The binder covers a varied stretch of a flavin reductase like domain-containing protein from Pseudomonadota. This surface takes in an arginine-rich helix near the start of the chain, several strands, a glycine-rich loop and aromatic side chains near the chain's end.

Target sequence: MQTREAFRSAQRRLAATVAVITAGQGEDAVGITATAVTSVSMDPPSLLVCVNRAASLHAVVAATGRFRVTYLRADQPEVARSFSGGRPQAERFGSAGWRLDGDGGPALDEALAACVCELEEAVDFGTHTIFVGRVAQAETGDGRPLLYCDGVFGELAA

Starting binder, 64 residues: QTFLERFKSLKYIEDMYALMDEMVAALEKSDHPLAAALIEKAKRIYTEDEMEEFFKEGDEILAQ

In silico complex, binder last:
């Protein structure tokens, strides 16, 4: 399909901040590396995430109504990568400074920023669900953002 | 449709990572002598070019 391929090519050029979306607690904790995160409103503070309906994160967010969005620093591409490669979910949190008791889901020490979200709306479209979250808590840290563009991790120029 | 063909239609990194998980699960069921090495390689992949090579290799293993 010409439109589908053209859209993919265009979207690859879009630089996006890399995040990890987490949900659940303890041995039920899950997470995904994601770029489909966008702020929505300041009144109330809100964001959305687009989650594949097949992802284990999807069922946990739908069931608990809470999730955490953690934005990564430019020096944390290993954290982004840890959510790939077929690793069991329990192993995915073991290679970095994750705390499994975080509100809304596992929390990363020394992240660029993080938002704890309460699920407000869920809208299904195609292969994904748009979860709109009301931001209950937000934190910021130091550093520059990890980006994803043209199939590679990157960072802002100095 | 091969894994490589499916991969080339994705644009979100999270969907590409999920497809890697599917390939790893398929490789875990394989008796092919190179399957285990490819599963370990998946843990070190960073770029889409590396993902593309991974899916190409996996398709070849699973075809045998």
């Amino acid at each position: 399909m010409q439109t589908r391929e053209a859209f993919r090519s265009a979207q690859r050029r879009l630089a996006a901040t890399v995040a990890v979306i987490t949900a659940g607690q303890g041995e039920d904790a899950v997470g995904i590396t994601a770029t489909a995160v966008t702020s929505v409103s300041m009144d109330p503070p809100s964001l959305l995430v687009c989650v594949n309906r097949a992802a284990s994160l999807h069922a946990v967010v739908a069931a608990t109504g809470r999730f955490r969005v953690t934005y990564l620093r430019a020096d944390q591409p290993e954290v982004a990568r840890s959510f790939s490669g077929g690793r069991p979910q329990a192993e995915r949190f073991g290679s970095a400074g994750w705390r499994l008791d975080g509100d809304g889901g596992p929390a990363l020490d020394e992240a660029l920023a993080a938002c704890v979200c309460e699920l407000e709306e869920a809208v299904d479209f195609g292969t994904h669900t748009i979860f709109v979250g009301r931001v209950a808590q937000a934190e910021t840290g130091d550093g520059r953002p990890l980006l994803y563009c043209d199939g590679v991790f990157g960072e802002l120029a100095a | 449709q091969t894994f490589l063909e499916r991969f080339k239609s994705l644009k979100y990194i999270e969907d590409m990572y999920a497809l890697m998980d599917e390939m790893v699960a398929a490789l875990e069921k394989s008796d092919h002598p190179l399957a285990a090495a490819l599963i370990e390689k998946a843990k070190r992949i960073y770029t889409e070019d590396e993902m593309e090579e991974f899916f190409k290799e996996g398709d070849e293993i699973l075809a045998q």

The structures and binding effects described here may be plausible, but all are computed, not measured. Each trial alters the baseline, meaning the best design so far.

## Trial 1: Position 47

Q: What happens on changing binder threonine 47 to asparagine?

A: Predicted binding is improved, and Asn47 joins the baseline. Thr47 rests against target Val152, whereas Asn47 only grazes it and Gly151. Nearby, the backbones of binder Arg44 and Ile45 gain hydrogen bonds to target Arg81, so the benefit may come from how the loop settles.

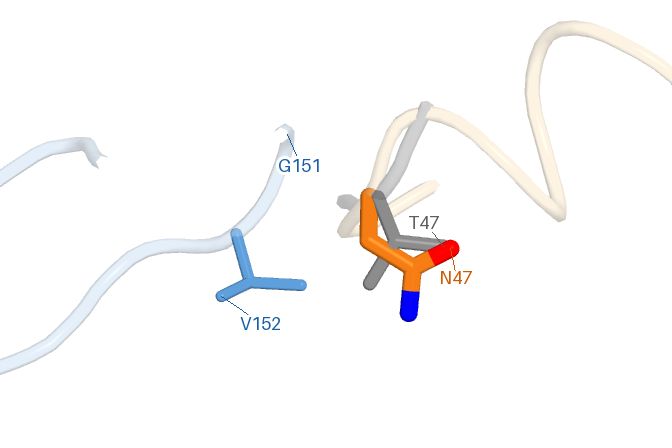
Threonine 47 to asparagine beside target Gly151 and Val152, with the old side chain gray, the new one orange and target residues blue. In every panel, a dashed line is a polar contact in that particular model; the description keeps to bonds found in a majority of the models.

## Trial 2: Position 17

Q: How does binder tyrosine 17 to leucine fare?

A: The modelled interaction gets weaker, so Tyr17 stays. Its ring lies against target Thr33, Arg81 and Ser84, while the shorter leucine misses Arg81. Binder Lys43 and Arg44 also lose their backbone hydrogen bonds to that arginine, suggesting that the ring helps organize this patch.

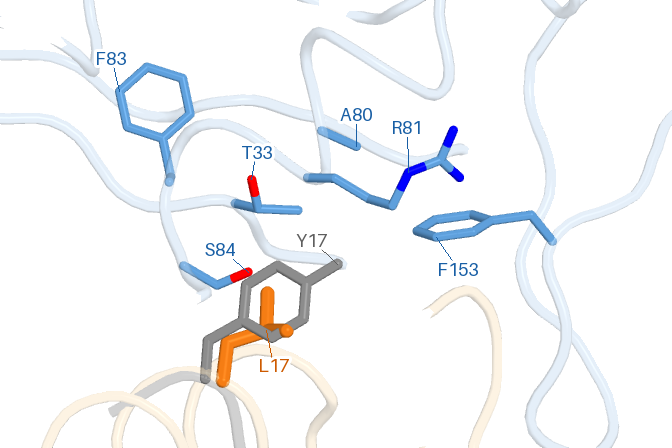
Tyrosine 17 to leucine, with target residues including Thr33, Arg81 and Ser84.

## Trial 3: Positions 7 and 47

Q: What about binder phenylalanine 7 to serine with asparagine 47 to phenylalanine?

A: The pair is predicted to be severely damaging and is dropped. Both original residues touch the target only lightly, Phe7 at Arg8 and Asn47 at Gly151 and Val152. The variant cannot be placed reliably on the target, so contacts offer no explanation and neither substitution can be singled out.

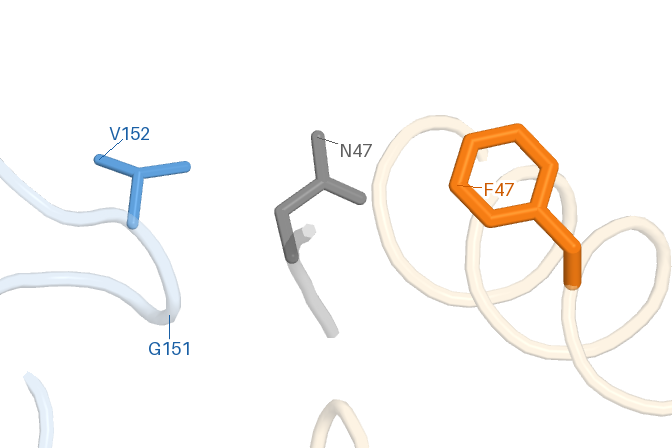
Asparagine 47 to phenylalanine near target Gly151 and Val152, with the variant laid onto the earlier design's pose.

## Trial 4: Position 14

Q: What does changing binder glutamate 14 to phenylalanine do?

A: Predicted binding is reduced, and Glu14 is kept. Glutamate sits against target Ala34 and hydrogen-bonds to the backbone of Thr35. Phenylalanine cannot make that bond and leans on target Ile32, Asn52 and Ala55 instead, while binder Asp15 loses its hydrogen bond to target His128. The new packing apparently fails to repay the lost polar contacts.

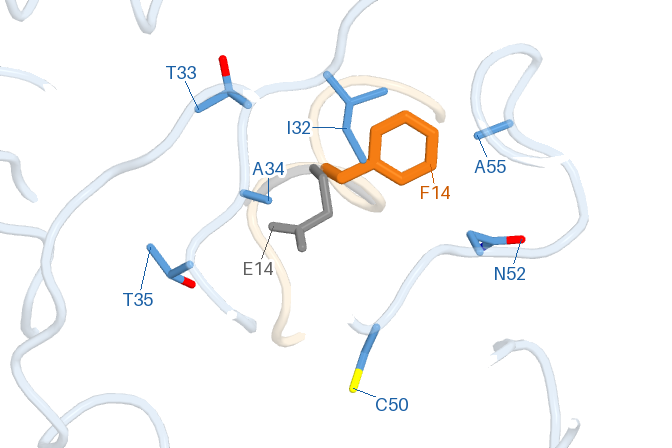
Glutamate 14 to phenylalanine among target residues including Ile32, Ala34, Thr35 and Asn52.

## Trial 5: Positions 11 and 46

Q: What follows from binder lysine 11 to threonine plus tyrosine 46 to glutamine?

A: The modelled interaction gets stronger, and both are carried forward. Thr11 keeps lysine's contacts with target Phe7 and Gln11 and adds Arg8. Gln46 holds on to target Arg81 but gives up tyrosine's contacts with Pro77 and Phe153.

A compact threonine may fit the target helix better, though either substitution could be responsible. The backbone hydrogen bonds from binder residues 43 to 45 to target Arg81 disappear, so they seem dispensable.

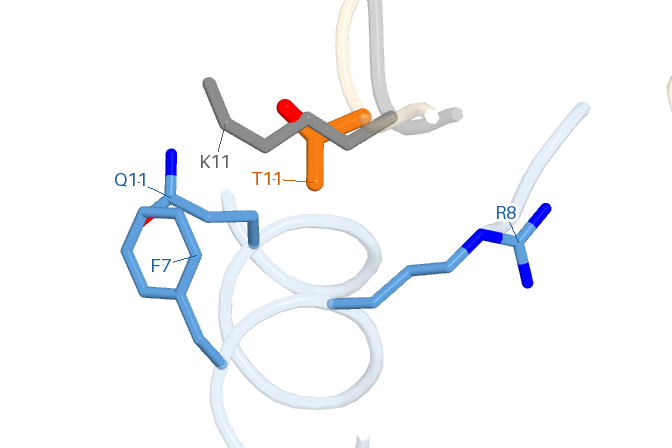
Lysine 11 to threonine beside target Phe7, Arg8 and Gln11.

## Trial 6: Positions 8 and 48

Q: How do binder lysine 8 to glutamate and glutamate 48 to leucine fare together?

A: Predicted binding is sharply reduced, and neither is kept. Binder position 8 retains its backbone hydrogen bond to target Arg8. Glu48, however, forms salt bridges with target Arg8 and Arg12 and hydrogen bonds with Tyr148 and the Gly151 backbone, whereas Leu48 merely rests on Gly151. Losing this network is the likelier cause, although the charge reversal at position 8 may contribute.

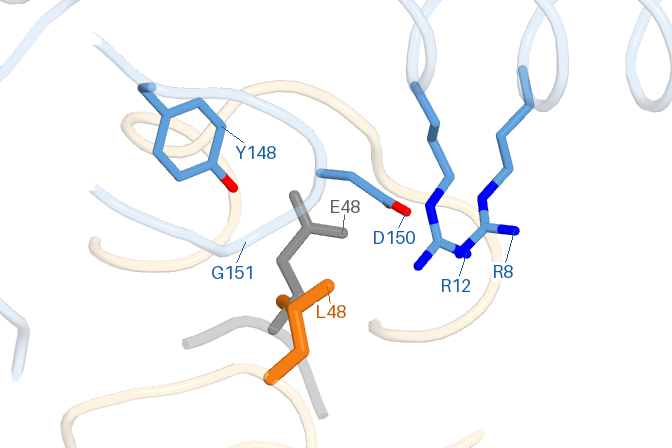
Glutamate 48 to leucine, with target residues including Arg8, Arg12, Tyr148 and Gly151.

## Trial 7: Positions 10 and 13

Q: What comes of binder leucine 10 to valine with isoleucine 13 to leucine?

A: This combination is predicted to be advantageous, and both enter the baseline. Val10 preserves the backbone hydrogen bond to target Arg8, and Leu13, like isoleucine, nestles against target Tyr148 and Phe153. Binder Phe7 gains a backbone hydrogen bond to target Arg8, and binder Ser9 now bonds to target Arg4. The reshaped side chains may seat the binder's first helix better, but their separate effects are unknown.

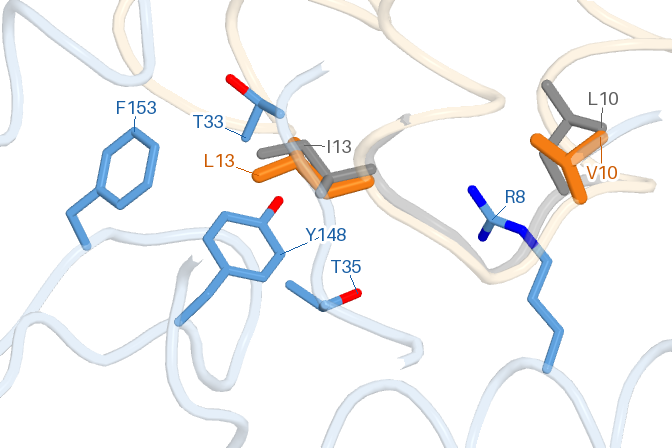
Isoleucine 13 to leucine and leucine 10 to valine, with target residues including Arg8, Tyr148 and Phe153.

## Trial 8: Position 45

Q: What is the effect of binder isoleucine 45 to tryptophan?

A: The modelled interaction weakens, so Ile45 remains. Isoleucine only brushes target Arg81, while tryptophan presses against Arg81 and Phe153 and hydrogen-bonds to Ser84. Binder Gln46 loses its own contact with Arg81, so the large ring may be displacing its neighbour.

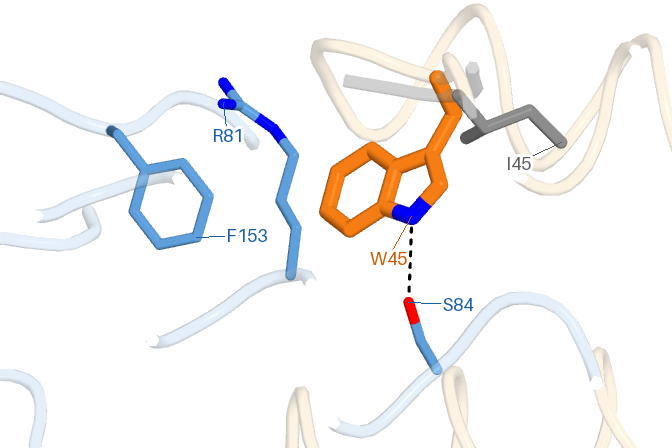
Isoleucine 45 to tryptophan beside target Arg81, Ser84 and Phe153.

## Trial 9: Positions 10 and 42

Q: And binder valine 10 to isoleucine alongside alanine 42 to valine?

A: Predicted binding is reduced, and the baseline stands. Both positions keep their contacts, 10 with target Arg8 and 42 with target Gly85, although binder Glu48 loses its salt bridge to target Arg8. Valine might crowd the glycine loop, but the contacts do not settle the cause.

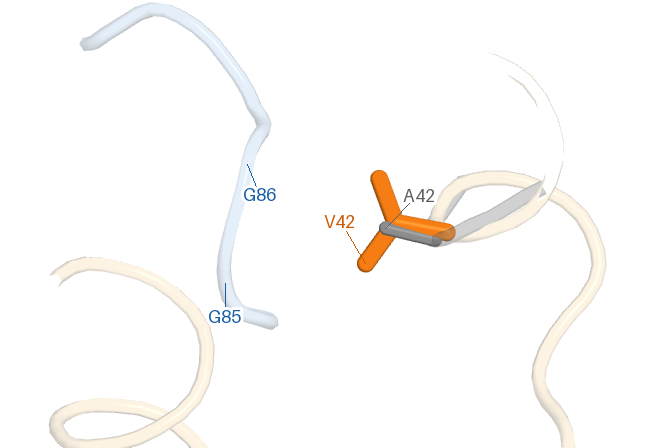
Alanine 42 to valine next to target Gly85 and Gly86.

## Trial 10: Position 12

Q: What happens when binder tyrosine 12 changes to leucine?

A: Predicted binding improves, and Leu12 is adopted. Tyrosine touches target Ala36, Cys50 and His128, while leucine touches only Ala36. The contacts do not explain the gain, though a smaller, nonpolar side chain may sit here more comfortably.

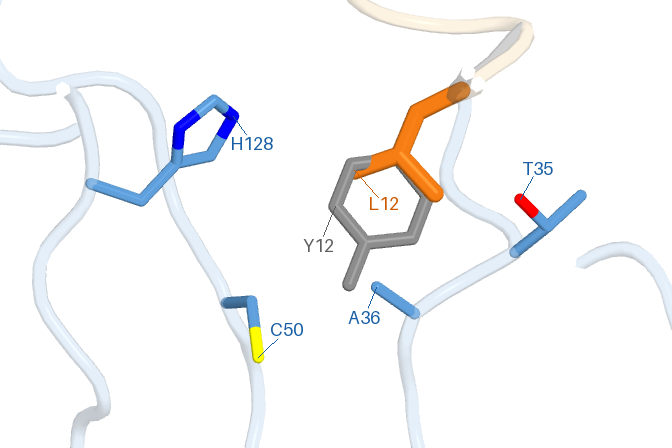
Tyrosine 12 to leucine near target Thr35, Ala36, Cys50 and His128.

## Trial 11: Positions 13 and 24

Q: How does binder leucine 13 to methionine with valine 24 to phenylalanine turn out?

A: The modelled interaction gets much weaker, and both are discarded. Met13 keeps target Tyr148 and Phe153 but loses the contact Leu13 now makes with Thr35. Phe24 spreads from target Gly86 onto Gly85, while binder Ala42 and Lys43 lose their packing against target Gly85 and Arg87. The ring may push the binder off this loop, though methionine could share the blame.

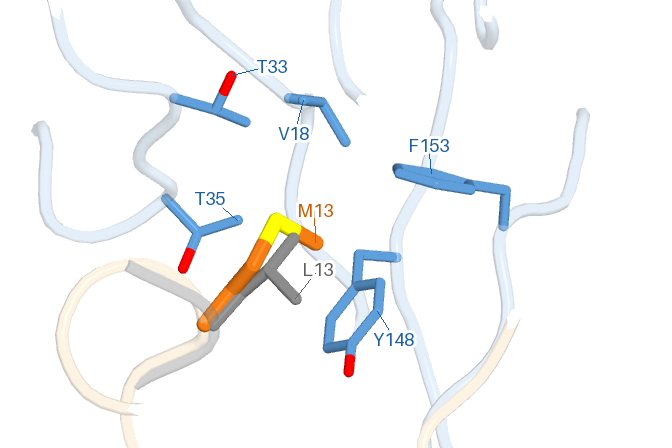
Leucine 13 to methionine, with target residues including Thr35, Tyr148 and Phe153.

## Trial 12: Position 9

Q: What does binder serine 9 to aspartate do?

A: Predicted binding is essentially unchanged, so Ser9 stays. Its hydrogen bond to target Arg4 becomes a salt bridge, while binder Glu48 loses its hydrogen bond to target Tyr148. These shifts may cancel, or the new charge pair may simply add little.

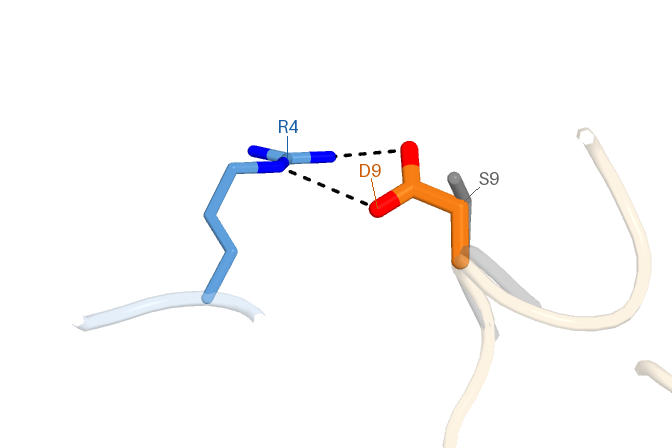
Serine 9 to aspartate beside target Arg4.

## Trial 13: Positions 10 and 18

Q: What about binder valine 10 to alanine together with alanine 18 to leucine?

A: The pair is predicted to be tolerated, without earning a place in the baseline. Ala10 keeps the hydrogen bond to target Arg8, which needs only its backbone. Leu18 reaches target Asn52 and Ala54, where alanine has no lasting contact, but the pair shows no net gain.

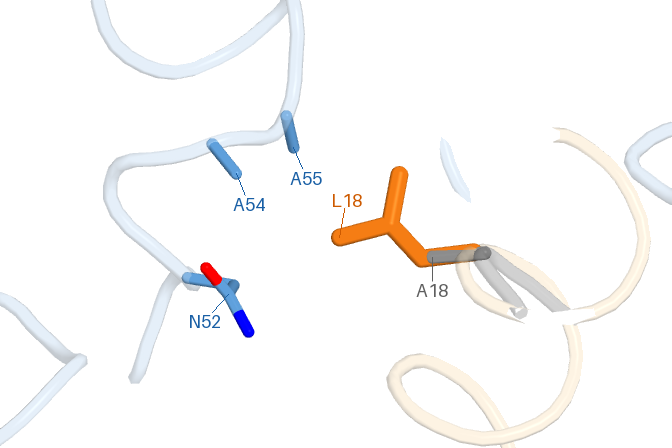
Alanine 18 to leucine near target Asn52, Ala54 and Ala55.

## Trial 14: Positions 13 and 46

Q: What results from binder leucine 13 to isoleucine plus glutamine 46 to glutamate?

A: Predicted binding stays about level, and neither is retained. Ile13 meets target Tyr148 and Phe153 but not Thr35. Glu46 lies against target Arg81 as glutamine does, without forming a salt bridge. Binder Glu48 loses its salt bridge to target Arg8, so that loss alone need not be costly.

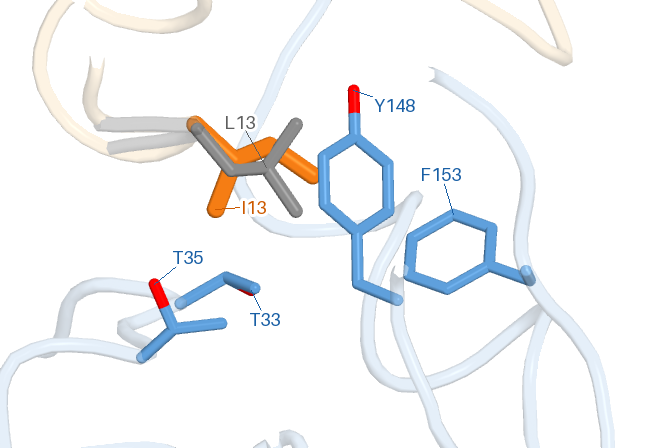
Leucine 13 to isoleucine among target Thr33, Thr35, Tyr148 and Phe153.

## Trial 15: Position 13

Q: How does binder leucine 13 to tryptophan fare?

A: It is predicted to be highly damaging, so Leu13 is kept. Tryptophan still touches target Tyr148 and Phe153 but trades Thr35 for Thr33, while binder Tyr17 loses its packing against target Thr33 and Arg81. The bulky ring seems to intrude on the tyrosine's space.

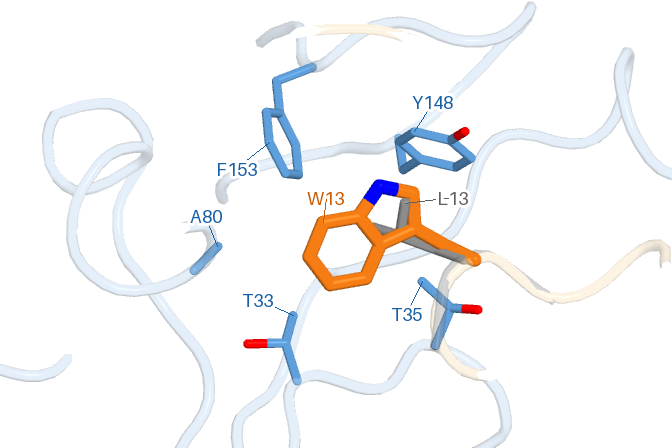
Leucine 13 to tryptophan, with target residues including Thr33, Thr35, Tyr148 and Phe153.

## Trial 16: Position 22

Q: What follows from binder glutamate 22 to glutamine?

A: The modelled interaction hardly changes, and Glu22 remains. Neither side chain makes lasting contact with the target, which probably explains why removing the charge matters so little.

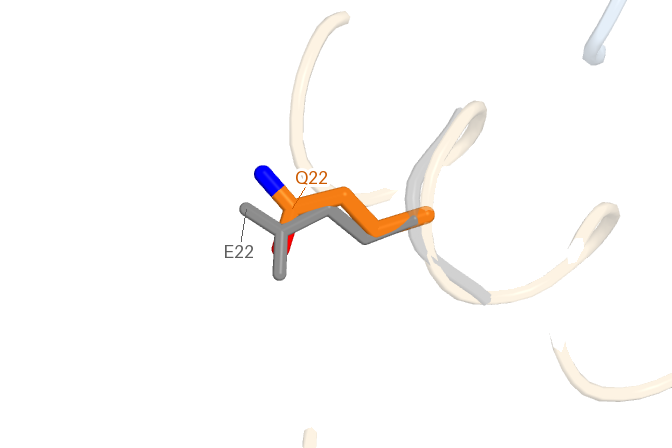
Glutamate 22 to glutamine, with no target residue close enough to be drawn.

## Trial 17: Position 8

Q: What is the effect of binder lysine 8 to arginine?

A: The substitution is predicted to be tolerated but brings no gain, so Lys8 stays. Both residues are positively charged, and both hydrogen-bond to target Arg8 through their backbone, which the swap preserves.

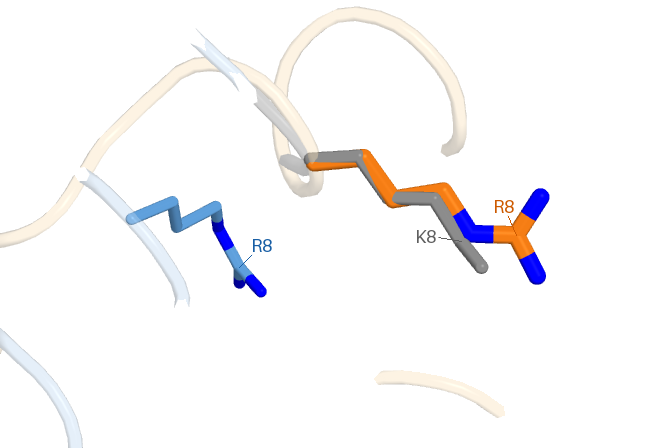
Binder lysine 8 to arginine beside target Arg8.

## The final design

The best design comes from trial 10, and its predicted binding is greatly improved over the start, with a confidently modelled interface. It carries Val10, Thr11, Leu12, Leu13, Gln46 and Asn47.

Final sequence: QTFLERFKSVTLLEDMYALMDEMVAALEKSDHPLAAALIEKAKRIQNEDEMEEFFKEGDEILAQ

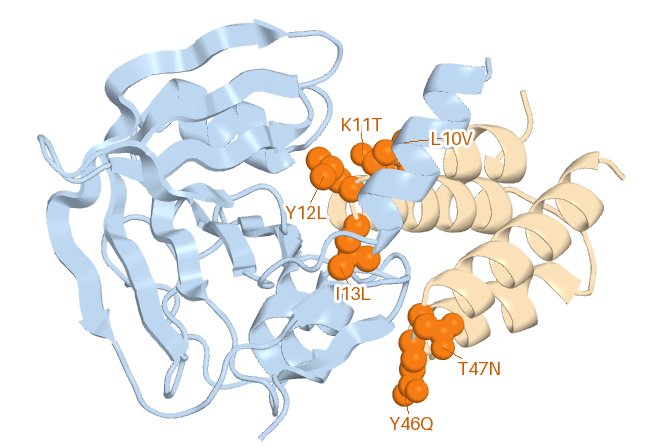
The whole final complex, with the target pale blue, the binder pale orange and side chains that differ from the start as orange spheres.

## What this target wants

The predictions favor a medium-sized, branched hydrophobic side chain at binder position 13 against target Tyr148 and Phe153, with Tyr17 alongside reaching target Arg81. Acidic residues supply the polar anchors: binder Glu14 at target Thr35 and, on less direct evidence, Glu48 at target Arg8 and Arg12. Binder Asp15 (bonding to target Asn52 and His128) and Asp21 (to target Gly86 and Arg92) also persist, though neither is tested.

Binder positions 7, 8 and 10 hold target Arg8 through their backbones. In the loops, the models prefer leucine to tyrosine at binder position 12, asparagine to threonine at 47, and Thr11 with Gln46 as a pair.

The predictions argue against tryptophan at binder position 13 or 45, phenylalanine at 14 and leucine at 17. More tentatively, they discourage extra bulk at 24 and 42, which face the target's glycine loop. On this surface, more contacts do not reliably mean stronger predicted binding.